# An antibody Fv against ribosomal protein uS15

The target was small ribosomal subunit protein uS15 from Caulobacter vibrioides.

Target sequence: MSITLERKAALIAEHARSTGDTGSAEVQVAILSERIANLTEHFKTHKKDNHSRRGLLKLVSQRRRLLDHLKKSDAARYQSLIEKLGLRR

Starting Fv, numbered sequentially along each chain: VH: QVQLVQSGAEVKKPGASVKVSCKASGYTFSGYNTTWVRQAPGQGLEWMGWIFLSYGRTNYAQRLQGRVTMTTDTSTSTAYMELRSLRSDDTAVYYCARKARNTYSIFTWALDPWGQGTLVTVSS VL: DIQMTQSPSSLSASVGDRVTITCRASQSISRYLNWYQQKPGKAPKLLISAASRLQSGVPSRFSGSGSGTDFTLTISSLQPDDFATYYCQQGYVASITFGQGTKLEIK

Modelled complex:
């Protein structure tokens, strides 16, 4: 499930590391996390939508890969990001 | 205990400036965004702007552009709001507040906690 | 520029009454609507986030519902401690905005 341009701008405003940053791990993980949350809410009422379920699994995998890479390259940024997004231990 | 404690009440003349402080405790200050909201006597809540701590960027309410500056001192976990060229209609209680922690995959711009408020009175 | 309009501006009710306050957004804000309670001389307190998520420590008699443009805050059985002004607030974009407030008076 996509997010609106307004919501994407709100996430960039909160998570960008510098002016013009739309591609850092922080921004990408934040956008993926909102999309995952939206699809998760969708499944509470549309449990048999297999197309959307495949989309959810893809987003979760993408987020995990970004988080794993960040953890290896910058543990402090990783810890700050998971705390800020409520992605627990 | 998560807490925001603001500086004391101020009385100013029209044309002056005021700088209100907001000291945070009980959380990692640099991990959260801070906002300022004001409330004129007997009136509702008016958002003034954000300061985004990940890179120090600000976003001000359009009607306050040019008169407001929001800053932080991360070494003291303190946010500041300065309002310049004060007018009598700037008389209000000024609150700082933190963007609420994202929990349970919900990413709304909610405010929790709030500071106790700082009364700024602008009179001739 | 998302305008939030609350209804009513004030109301009086008795202890035990069911109270409903409404909030309308000028555009769809999905579920990104927050509710605050403010008592005289005090800072606002977050009650409900994301339309329906009750904050920790808030009594279960408070509930929220709605999505899109129309939202409600409900108090199922009014208590004396609920005398306050209530604000809705859109948290959809960074330029957040508040409703004008609803003053709840207890008879």
């Amino acid at each position: 499930m996509s997010i609106t341009l307004e919501r994407k701008a709100a996430l960039i405003a909160e998570h960008a590391r510098s002016t013009g940053d739309t591609g850092s791990a922080e921004v990408q993980v934040a956008i993926l996390s909102e999309r995952i949350a939206n699809l998760t809410e969708h499944f509470k009422t549309h449990k048999k939508d297999n197309h959307s379920r495949r989309g959810l699994l893809k987003l979760v995998s993408q987020r995990r890969r970004l988080l794993d890479h960040l953890k290896k390259s910058d543990a402090a940024r990783y810890q700050s990001l998971i705390e800020k997004l409520g992605l627990r231990r | 205990q998560v807490q925001l404690v603001q500086s004391g009440a101020e009385v100013k003349k029209p044309g002056a400036s005021v700088k209100v402080s907001c000291k945070a405790s009980g959380y990692t200050f640099s991990g959260y965004n801070t906002t300022w909201v004001r409330q004129a006597p007997g009136q509702g809540l008016e958002w003034m702007g954000w300061i985004f701590l990940s890179y120090g960027r600000t976003n001000y309410a359009q009607r306050l552009q040019g008169r407001v500056t929001m800053t932080t001192d991360t070494s003291t976990s303190t946010a500041y709001m300065e309002l310049r060229s004060l007018r009598s209609d700037d008389t209000a209680v000024y609150y700082c507040a933190r963007k609420a922690r994202n929990t349970y995959s919900i990413f709304t711009w909610a405010l929790d906690p709030w500071g106790q408020g700082t009364l700024v009175t602008v009179s001739s | 520029d998302i305008q939030m309009t609350q209804s009513p501006s004030s109301l009086s009710a008795s202890v035990g009454d069911r109270v409903t306050i409404t909030c309308r957004a000028s555009q769809s804000i999905s579920r990104y609507l927050n509710w605050y309670q403010q008592k005289p001389g005090k800072a606002p307190k977050l009650l409900i986030s994301a339309a329906s998520r009750l904050q920790s420590g808030v009594p279960s008699r408070f509930s929220g519902s709605g999505s899109g443009t129309d939202f409600t805050l409900t108090i199922s059985s009014l208590q004396p401690d609920d005398f306050a002004t209530y604000y809705c607030q859109q948290g959809y974009v960074a330029s957040i905005t508040f409703g004008q407030g609803t003053k709840l008076e207890i008879k």

Every structure and outcome here was predicted by a model, and none was measured.

## Round 1: light Tyr92

We begin with glutamate in place of light Tyr92, which sharply reduced predicted binding. The tyrosine, in CDR-L3, had rested against target Glu6 and Arg7 and hydrogen-bonded to Thr4. Glutamate kept only the Arg7 contacts, and light Gln27 lost its bond to target Glu6. Trading a broad ring for a negative charge near Glu6 was probably costly. The starting design remained the template, the best so far.

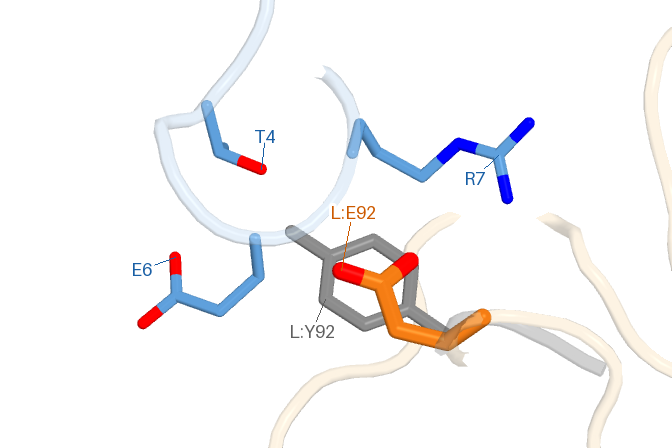
Glutamate in place of light Tyr92 near target Thr4, Glu6 and Arg7, with the old side chain gray, the new one orange and target residues blue. Here and below, any dashes link polar atoms that lie close in one sampled model; the text goes by what most predictions agree on, which may be fewer bonds.

## Round 2: heavy Arg57 and light Tyr32

With glutamate in place of heavy Arg57 and leucine in place of light Tyr32, predicted binding was reduced. The glutamate, in CDR-H2, gained a hydrogen bond to target Thr19. The leucine, in CDR-L1, still met target Arg7 but lacked the hydroxyl to bond with Glu34. The pose also shifted, so blame was hard to assign. Neither mutation was kept.

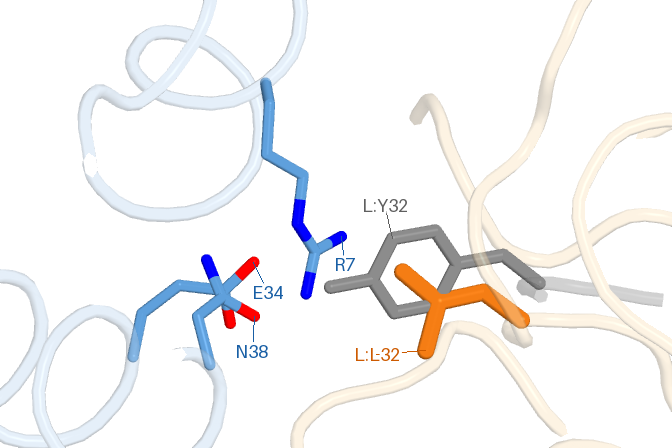
Leucine in place of light Tyr32, with target Arg7, Glu34 and Asn38.

## Round 3: light Tyr92

Lysine in place of light Tyr92 reduced predicted binding. Of the tyrosine's contacts, only the backbone hydrogen bond to target Arg7 survived, and the pose moved. Both charges had now fared worse here, which suggested that the missing tyrosine was the common problem. The template stood.

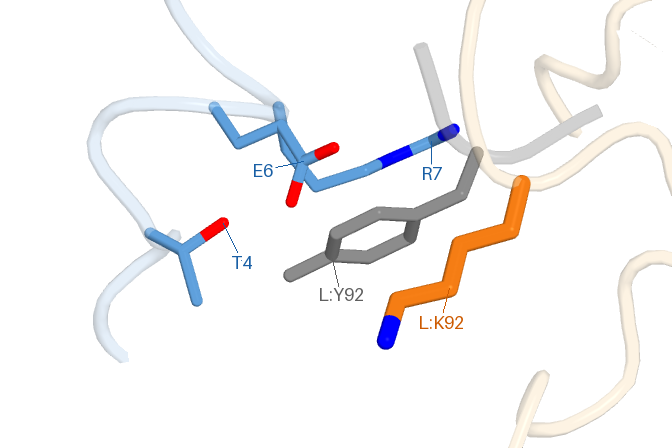
Lysine in place of light Tyr92, with target Thr4, Glu6 and Arg7.

## Round 4: heavy Phe107

Predicted binding was reduced by isoleucine in place of heavy Phe107. This CDR-H3 ring had lain against target Ser33, Glu34, Ala37 and Leu85. Isoleucine kept Leu85 and the backbone bond to Arg7, but exchanged the others for Leu11 and Ala30. Being hydrophobic was apparently not enough, and a flat ring probably covered this helical surface better. Phenylalanine stayed.

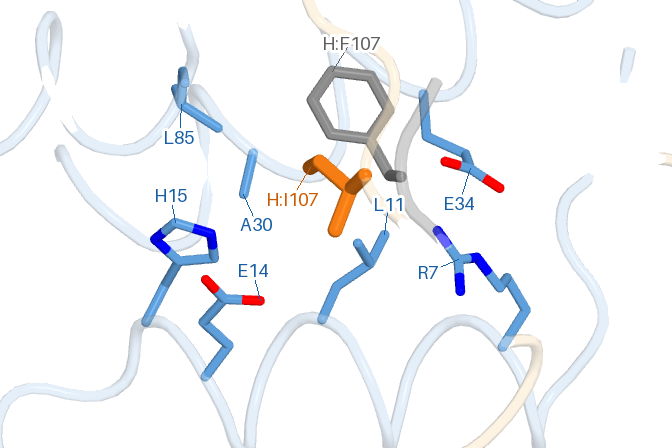
Isoleucine in place of heavy Phe107, with target residues including Arg7, Leu11, Ala30, Glu34 and Leu85.

## Round 5: heavy Leu53 and Tyr104

Glycine in place of heavy Leu53, together with tryptophan in place of heavy Tyr104, improved predicted binding. Neither old residue had held a steady contact, and the glycine only grazed target Lys84. The tryptophan, however, reached from CDR-H3 to lie against target Ala37 and Asn38 and hydrogen-bond to Glu41. An indole offers both a wide face and a hydrogen-bond donor, making it the likelier contributor, though it was never tested alone. Both mutations entered the template.

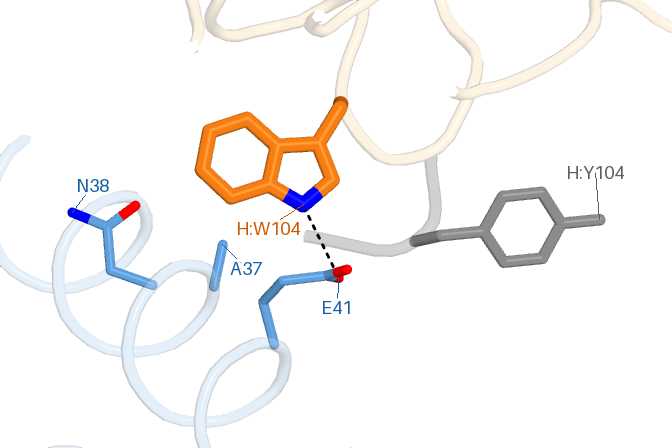
Tryptophan in place of heavy Tyr104, with target Ala37, Asn38 and Glu41, and the old binder laid onto the new pose.

## Round 6: heavy Phe107 and light Tyr32

Next came alanine in place of heavy Phe107 and glutamate in place of light Tyr32, and predicted binding was greatly reduced. The model could not place this binder with confidence, so there were no new contacts to trust. Both rings had contacted target Glu34, and removing them while adding an acid there plausibly undermined the interface. The template was retained.

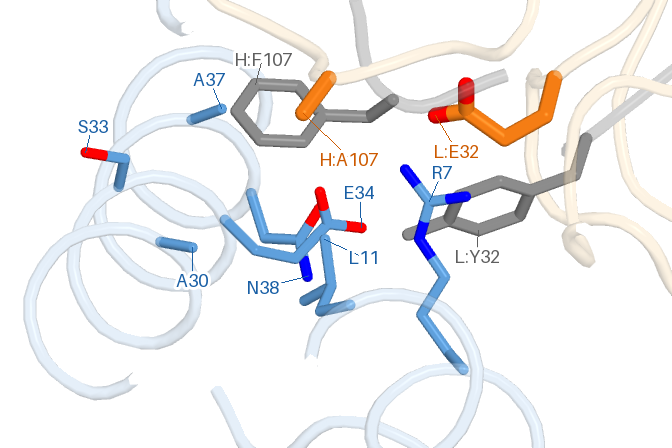
Alanine in place of heavy Phe107 and glutamate in place of light Tyr32, with target residues including Arg7, Ser33, Glu34 and Ala37.

## Round 7: heavy Phe52 and Arg101

With aspartate in place of heavy Phe52 and threonine in place of heavy Arg101, predicted binding improved. The phenylalanine had sat against target Ala13 and Glu14. Aspartate instead formed a salt bridge with target Lys84, while heavy Trp50 took over the vacated surface. The arginine had only brushed target Glu83, Lys84 and Gly86, and threonine just grazed Gly86. Both mutations may have made the binder's charge more agreeable to Lys84, and both were carried forward.

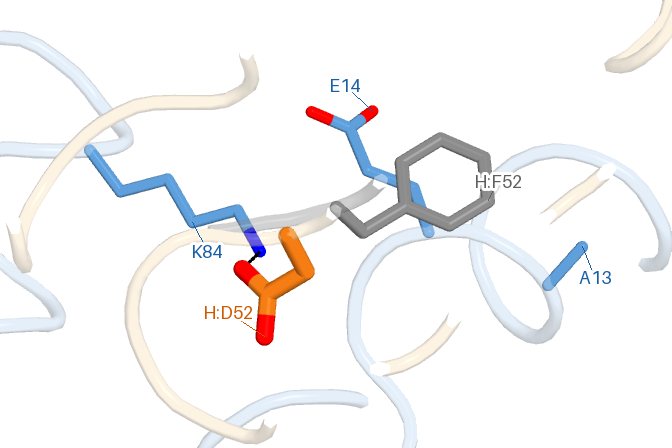
Aspartate in place of heavy Phe52, with target Ala13, Glu14 and Lys84.

## Round 8: heavy Thr28 and light Tyr32

Alanine in place of heavy Thr28 and serine in place of light Tyr32 left predicted binding much reduced. Alanine gave up threonine's hydrogen bond to target Glu83. Serine had a hydroxyl, but was presumably too short to stand in for tyrosine at target Arg7 and Glu34, and it held no lasting contact. Either loss could have mattered, and the pair was dropped.

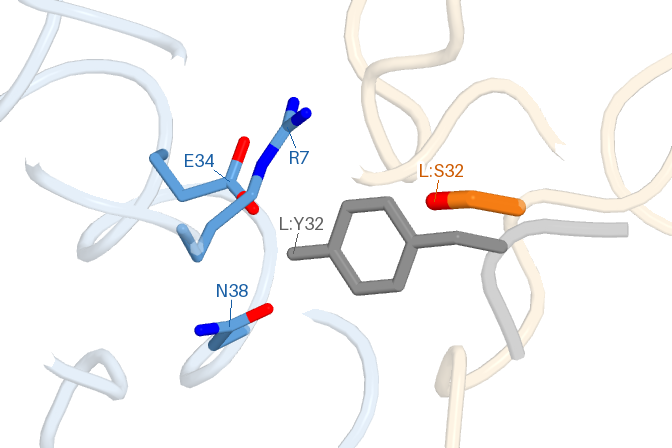
Serine in place of light Tyr32, with target Arg7, Glu34 and Asn38.

## Round 9: heavy Tyr32

Aspartate in place of heavy Tyr32, in CDR-H1, improved predicted binding. Its own contacts explained little: tyrosine had skimmed target Glu83, and aspartate merely skimmed Lys84. But look next door, where the backbone of heavy Gly31 gained a hydrogen bond to target Lys84 as heavy Asn33 lost one. Heavy Trp104 also met target Asn38, and light Ala94 met target Ala10. Extra negative charge near the lysine may have helped the loop settle. This became the template.

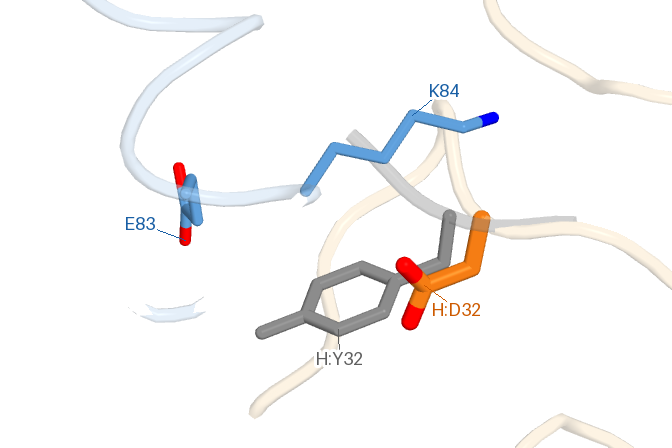
Aspartate in place of heavy Tyr32, with target Glu83 and Lys84.

## Round 10: heavy Arg57

Predicted binding was sharply reduced with aspartate in place of heavy Arg57. In this template, arginine lay against target Ala16 and hydrogen-bonded to Thr19. The short aspartate made only glancing contacts, including with target Glu14, whose negative charge may have made an acid unwelcome. The bond from heavy Gly31 to target Lys84 also vanished. Arginine stayed.

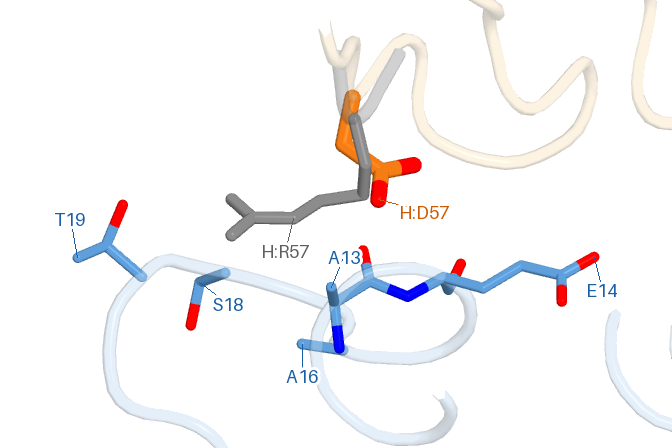
Aspartate in place of heavy Arg57, with target Ala13, Glu14, Ala16, Ser18 and Thr19.

## Round 11: heavy Arg57 and Thr103

Glutamate in place of heavy Arg57, paired with glutamate in place of heavy Thr103, greatly reduced predicted binding. Glu57 reached target Ser18 and hydrogen-bonded to both the side chain and backbone of Thr19. Glu103 lost threonine's faint touch on target Ala37. Notice that new hydrogen bonds did not guarantee a gain. Every design with an acid at heavy 57 had fared worse, hinting that charge mattered more than reach, although Glu103 may have contributed here. The template held.

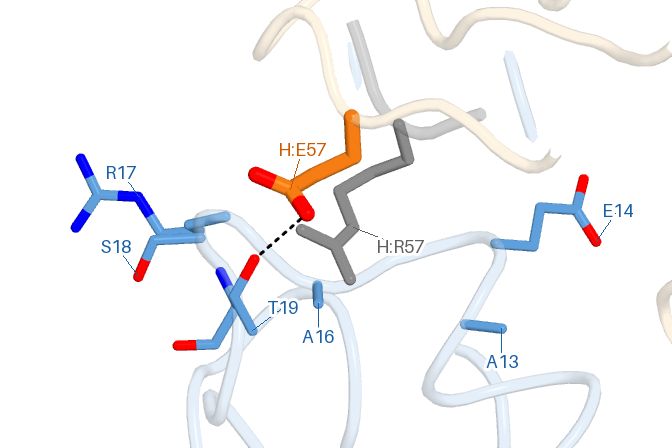
Glutamate in place of heavy Arg57, with target residues including Glu14, Ala16, Ser18 and Thr19.

## Round 12: light Gly91

Aspartate in place of light Gly91 reduced predicted binding steeply. The backbone hydrogen bond to target Arg7 persisted, but no salt bridge appeared. Farther off, heavy Trp104 lost target Ala37 and Asn38, and heavy Gly31 lost target Lys84. The local contacts did not explain this; perhaps a charged side chain disturbed the fit between the loops. Glycine was retained.

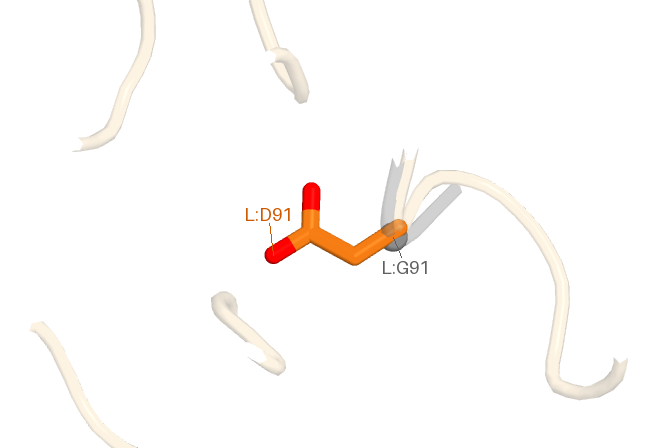
Aspartate in place of light Gly91, with no target residue near enough to be drawn.

## Round 13: heavy Phe29 and Tyr55

With leucine in place of heavy Phe29 and glycine in place of heavy Tyr55, predicted binding was reduced. The phenylalanine had covered target Ser80, Glu83 and Lys84. The tyrosine had leaned on target Arg17 and Glu26, hydrogen-bonding to the latter. Neither smaller replacement kept a steady contact, so lost surface was the probable cause, with each mutation's share unknown. Both rings stayed.

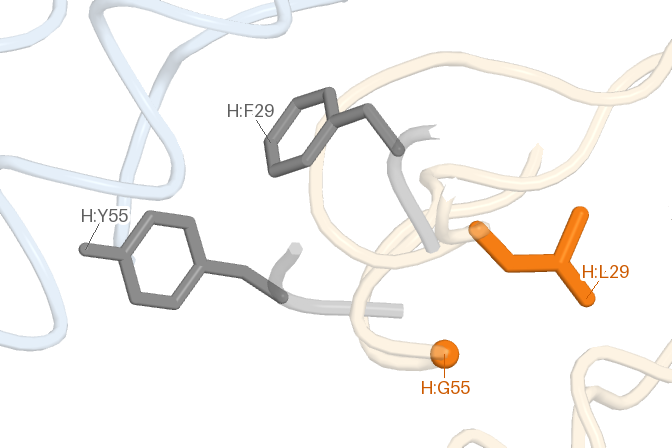
Glycine in place of heavy Tyr55 and leucine in place of heavy Phe29, with the old binder laid onto the new pose and no target residue near enough to be drawn.

## Round 14: heavy Trp50 and light Arg31

Valine in place of heavy Trp50 and lysine in place of light Arg31 markedly reduced predicted binding. Valine lost the tryptophan's hold on target Ala13 and Glu14, and heavy Tyr55 and Arg57 lost contacts too. Lysine, like the arginine before it, stayed on the fringe near target Glu41. Losing the large indole looked the likelier cause, though it was not isolated. Neither mutation was adopted.

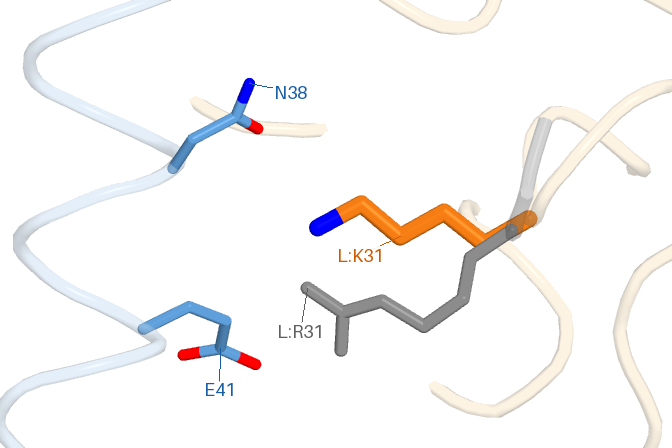
Lysine in place of light Arg31, with target Asn38 and Glu41.

## Round 15: heavy Gly31 and light Ala94

Predicted binding was much reduced by asparagine in place of heavy Gly31 and glycine in place of light Ala94. Asparagine exchanged the backbone bond to target Lys84 for a hydrogen bond to Ser80. Without alanine's methyl group, light 94 scarcely reached target Ala10, and nearby light Gly91 lost its bond to target Arg7. Both sites may have depended on a close fit. The template stayed as it was.

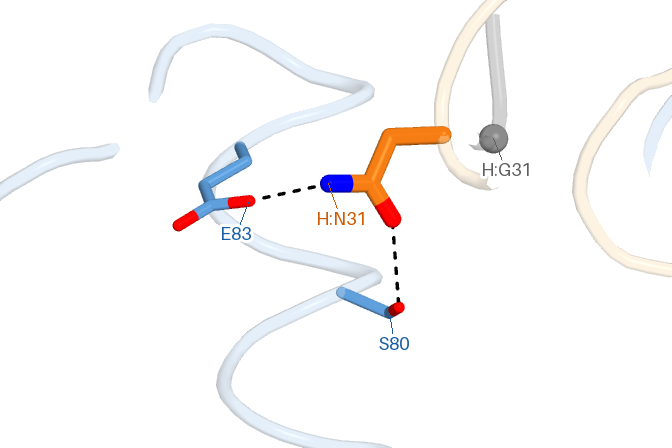
Asparagine in place of heavy Gly31, with target Ser80 and Glu83.

## Round 16: heavy Ile106 and light Val93

Glutamine in place of heavy Ile106, with aspartate in place of light Val93, reduced predicted binding. Glutamine kept the contact with target Leu85 and added a hydrogen bond to its backbone, but heavy Phe107 lost its backbone bond to target Arg7. Aspartate lost valine's slight contacts with target Glu6 and Arg7. A polar group against leucine, or an acid near Glu6, could have been responsible. Both were set aside.

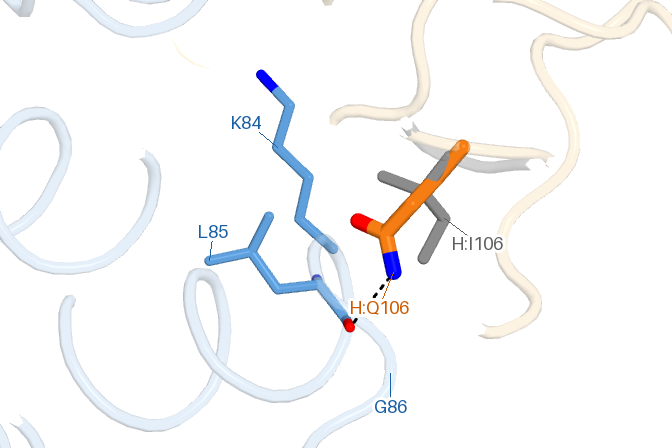
Glutamine in place of heavy Ile106, with target Lys84, Leu85 and Gly86.

## Round 17: heavy Ser54 and light Tyr92

Asparagine in place of heavy Ser54 and phenylalanine in place of light Tyr92 left predicted binding essentially unchanged. Asparagine, like serine, only brushed target Ser80 and Lys84. Phenylalanine lost the hydrogen bond to target Thr4 but preserved the contacts with Glu6 and Arg7. Compared with the earlier glutamate and lysine, this suggested that the ring mattered more than its hydroxyl. The template was not replaced.

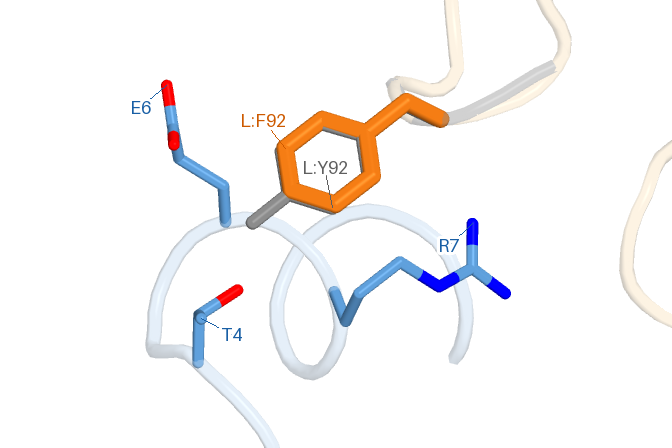
Phenylalanine in place of light Tyr92, with target Thr4, Glu6 and Arg7.

## What the target wants

The best design came from round 9, with a confidently modelled interface and predicted binding greatly improved over the start. It carried aspartate in place of heavy Tyr32 and Phe52, glycine in place of heavy Leu53, threonine in place of heavy Arg101, and tryptophan in place of heavy Tyr104.

Its sequence: VH: QVQLVQSGAEVKKPGASVKVSCKASGYTFSGDNTTWVRQAPGQGLEWMGWIDGSYGRTNYAQRLQGRVTMTTDTSTSTAYMELRSLRSDDTAVYYCARKATNTWSIFTWALDPWGQGTLVTVSS VL: DIQMTQSPSSLSASVGDRVTITCRASQSISRYLNWYQQKPGKAPKLLISAASRLQSGVPSRFSGSGSGTDFTLTISSLQPDDFATYYCQQGYVASITFGQGTKLEIK

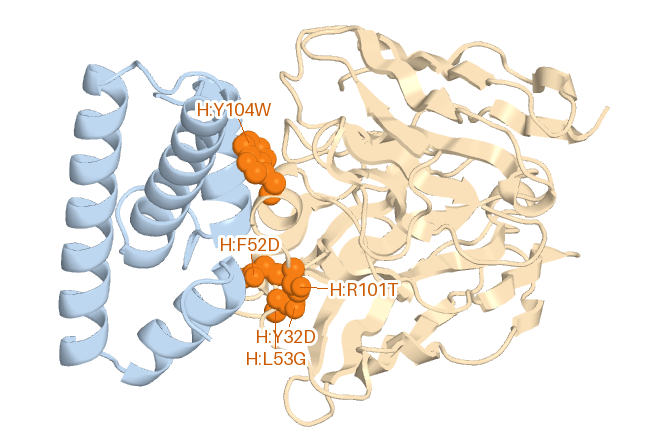
The whole final complex, with the target pale blue, the binder pale orange and the side chains that differ from the start as orange spheres.

So what did the predictions favor? First, aromatic rings against the target's helices: light 92 at Glu6 and Arg7, light Tyr32 at Arg7 and Glu34, heavy Phe107 at Leu11, Ser33, Glu34 and Ala37, and heavy Trp104 at Ala37, Asn38 and Glu41. Heavy Trp50, Phe29 and Tyr55 extended that coverage. The evidence was most direct for light 92 and heavy 107, since the others changed only in pairs.

Second, they favored well-placed charge: aspartates at heavy 32 and 52 near target Lys84, and arginine at heavy 57 by the target loop from Ala16 to Thr19. Heavy Lys99, never varied, formed a salt bridge with target Glu14. The best design also kept glycines at heavy 31 and light 91, whose backbones bonded to target Lys84 and Arg7, and a hydrophobic heavy Ile106 against target Leu85.

The predictions argued against shrinking the contacting rings, putting acids at heavy 57 or light 91, placing either charge at light 92, and giving up a close fit for the sake of a new hydrogen bond.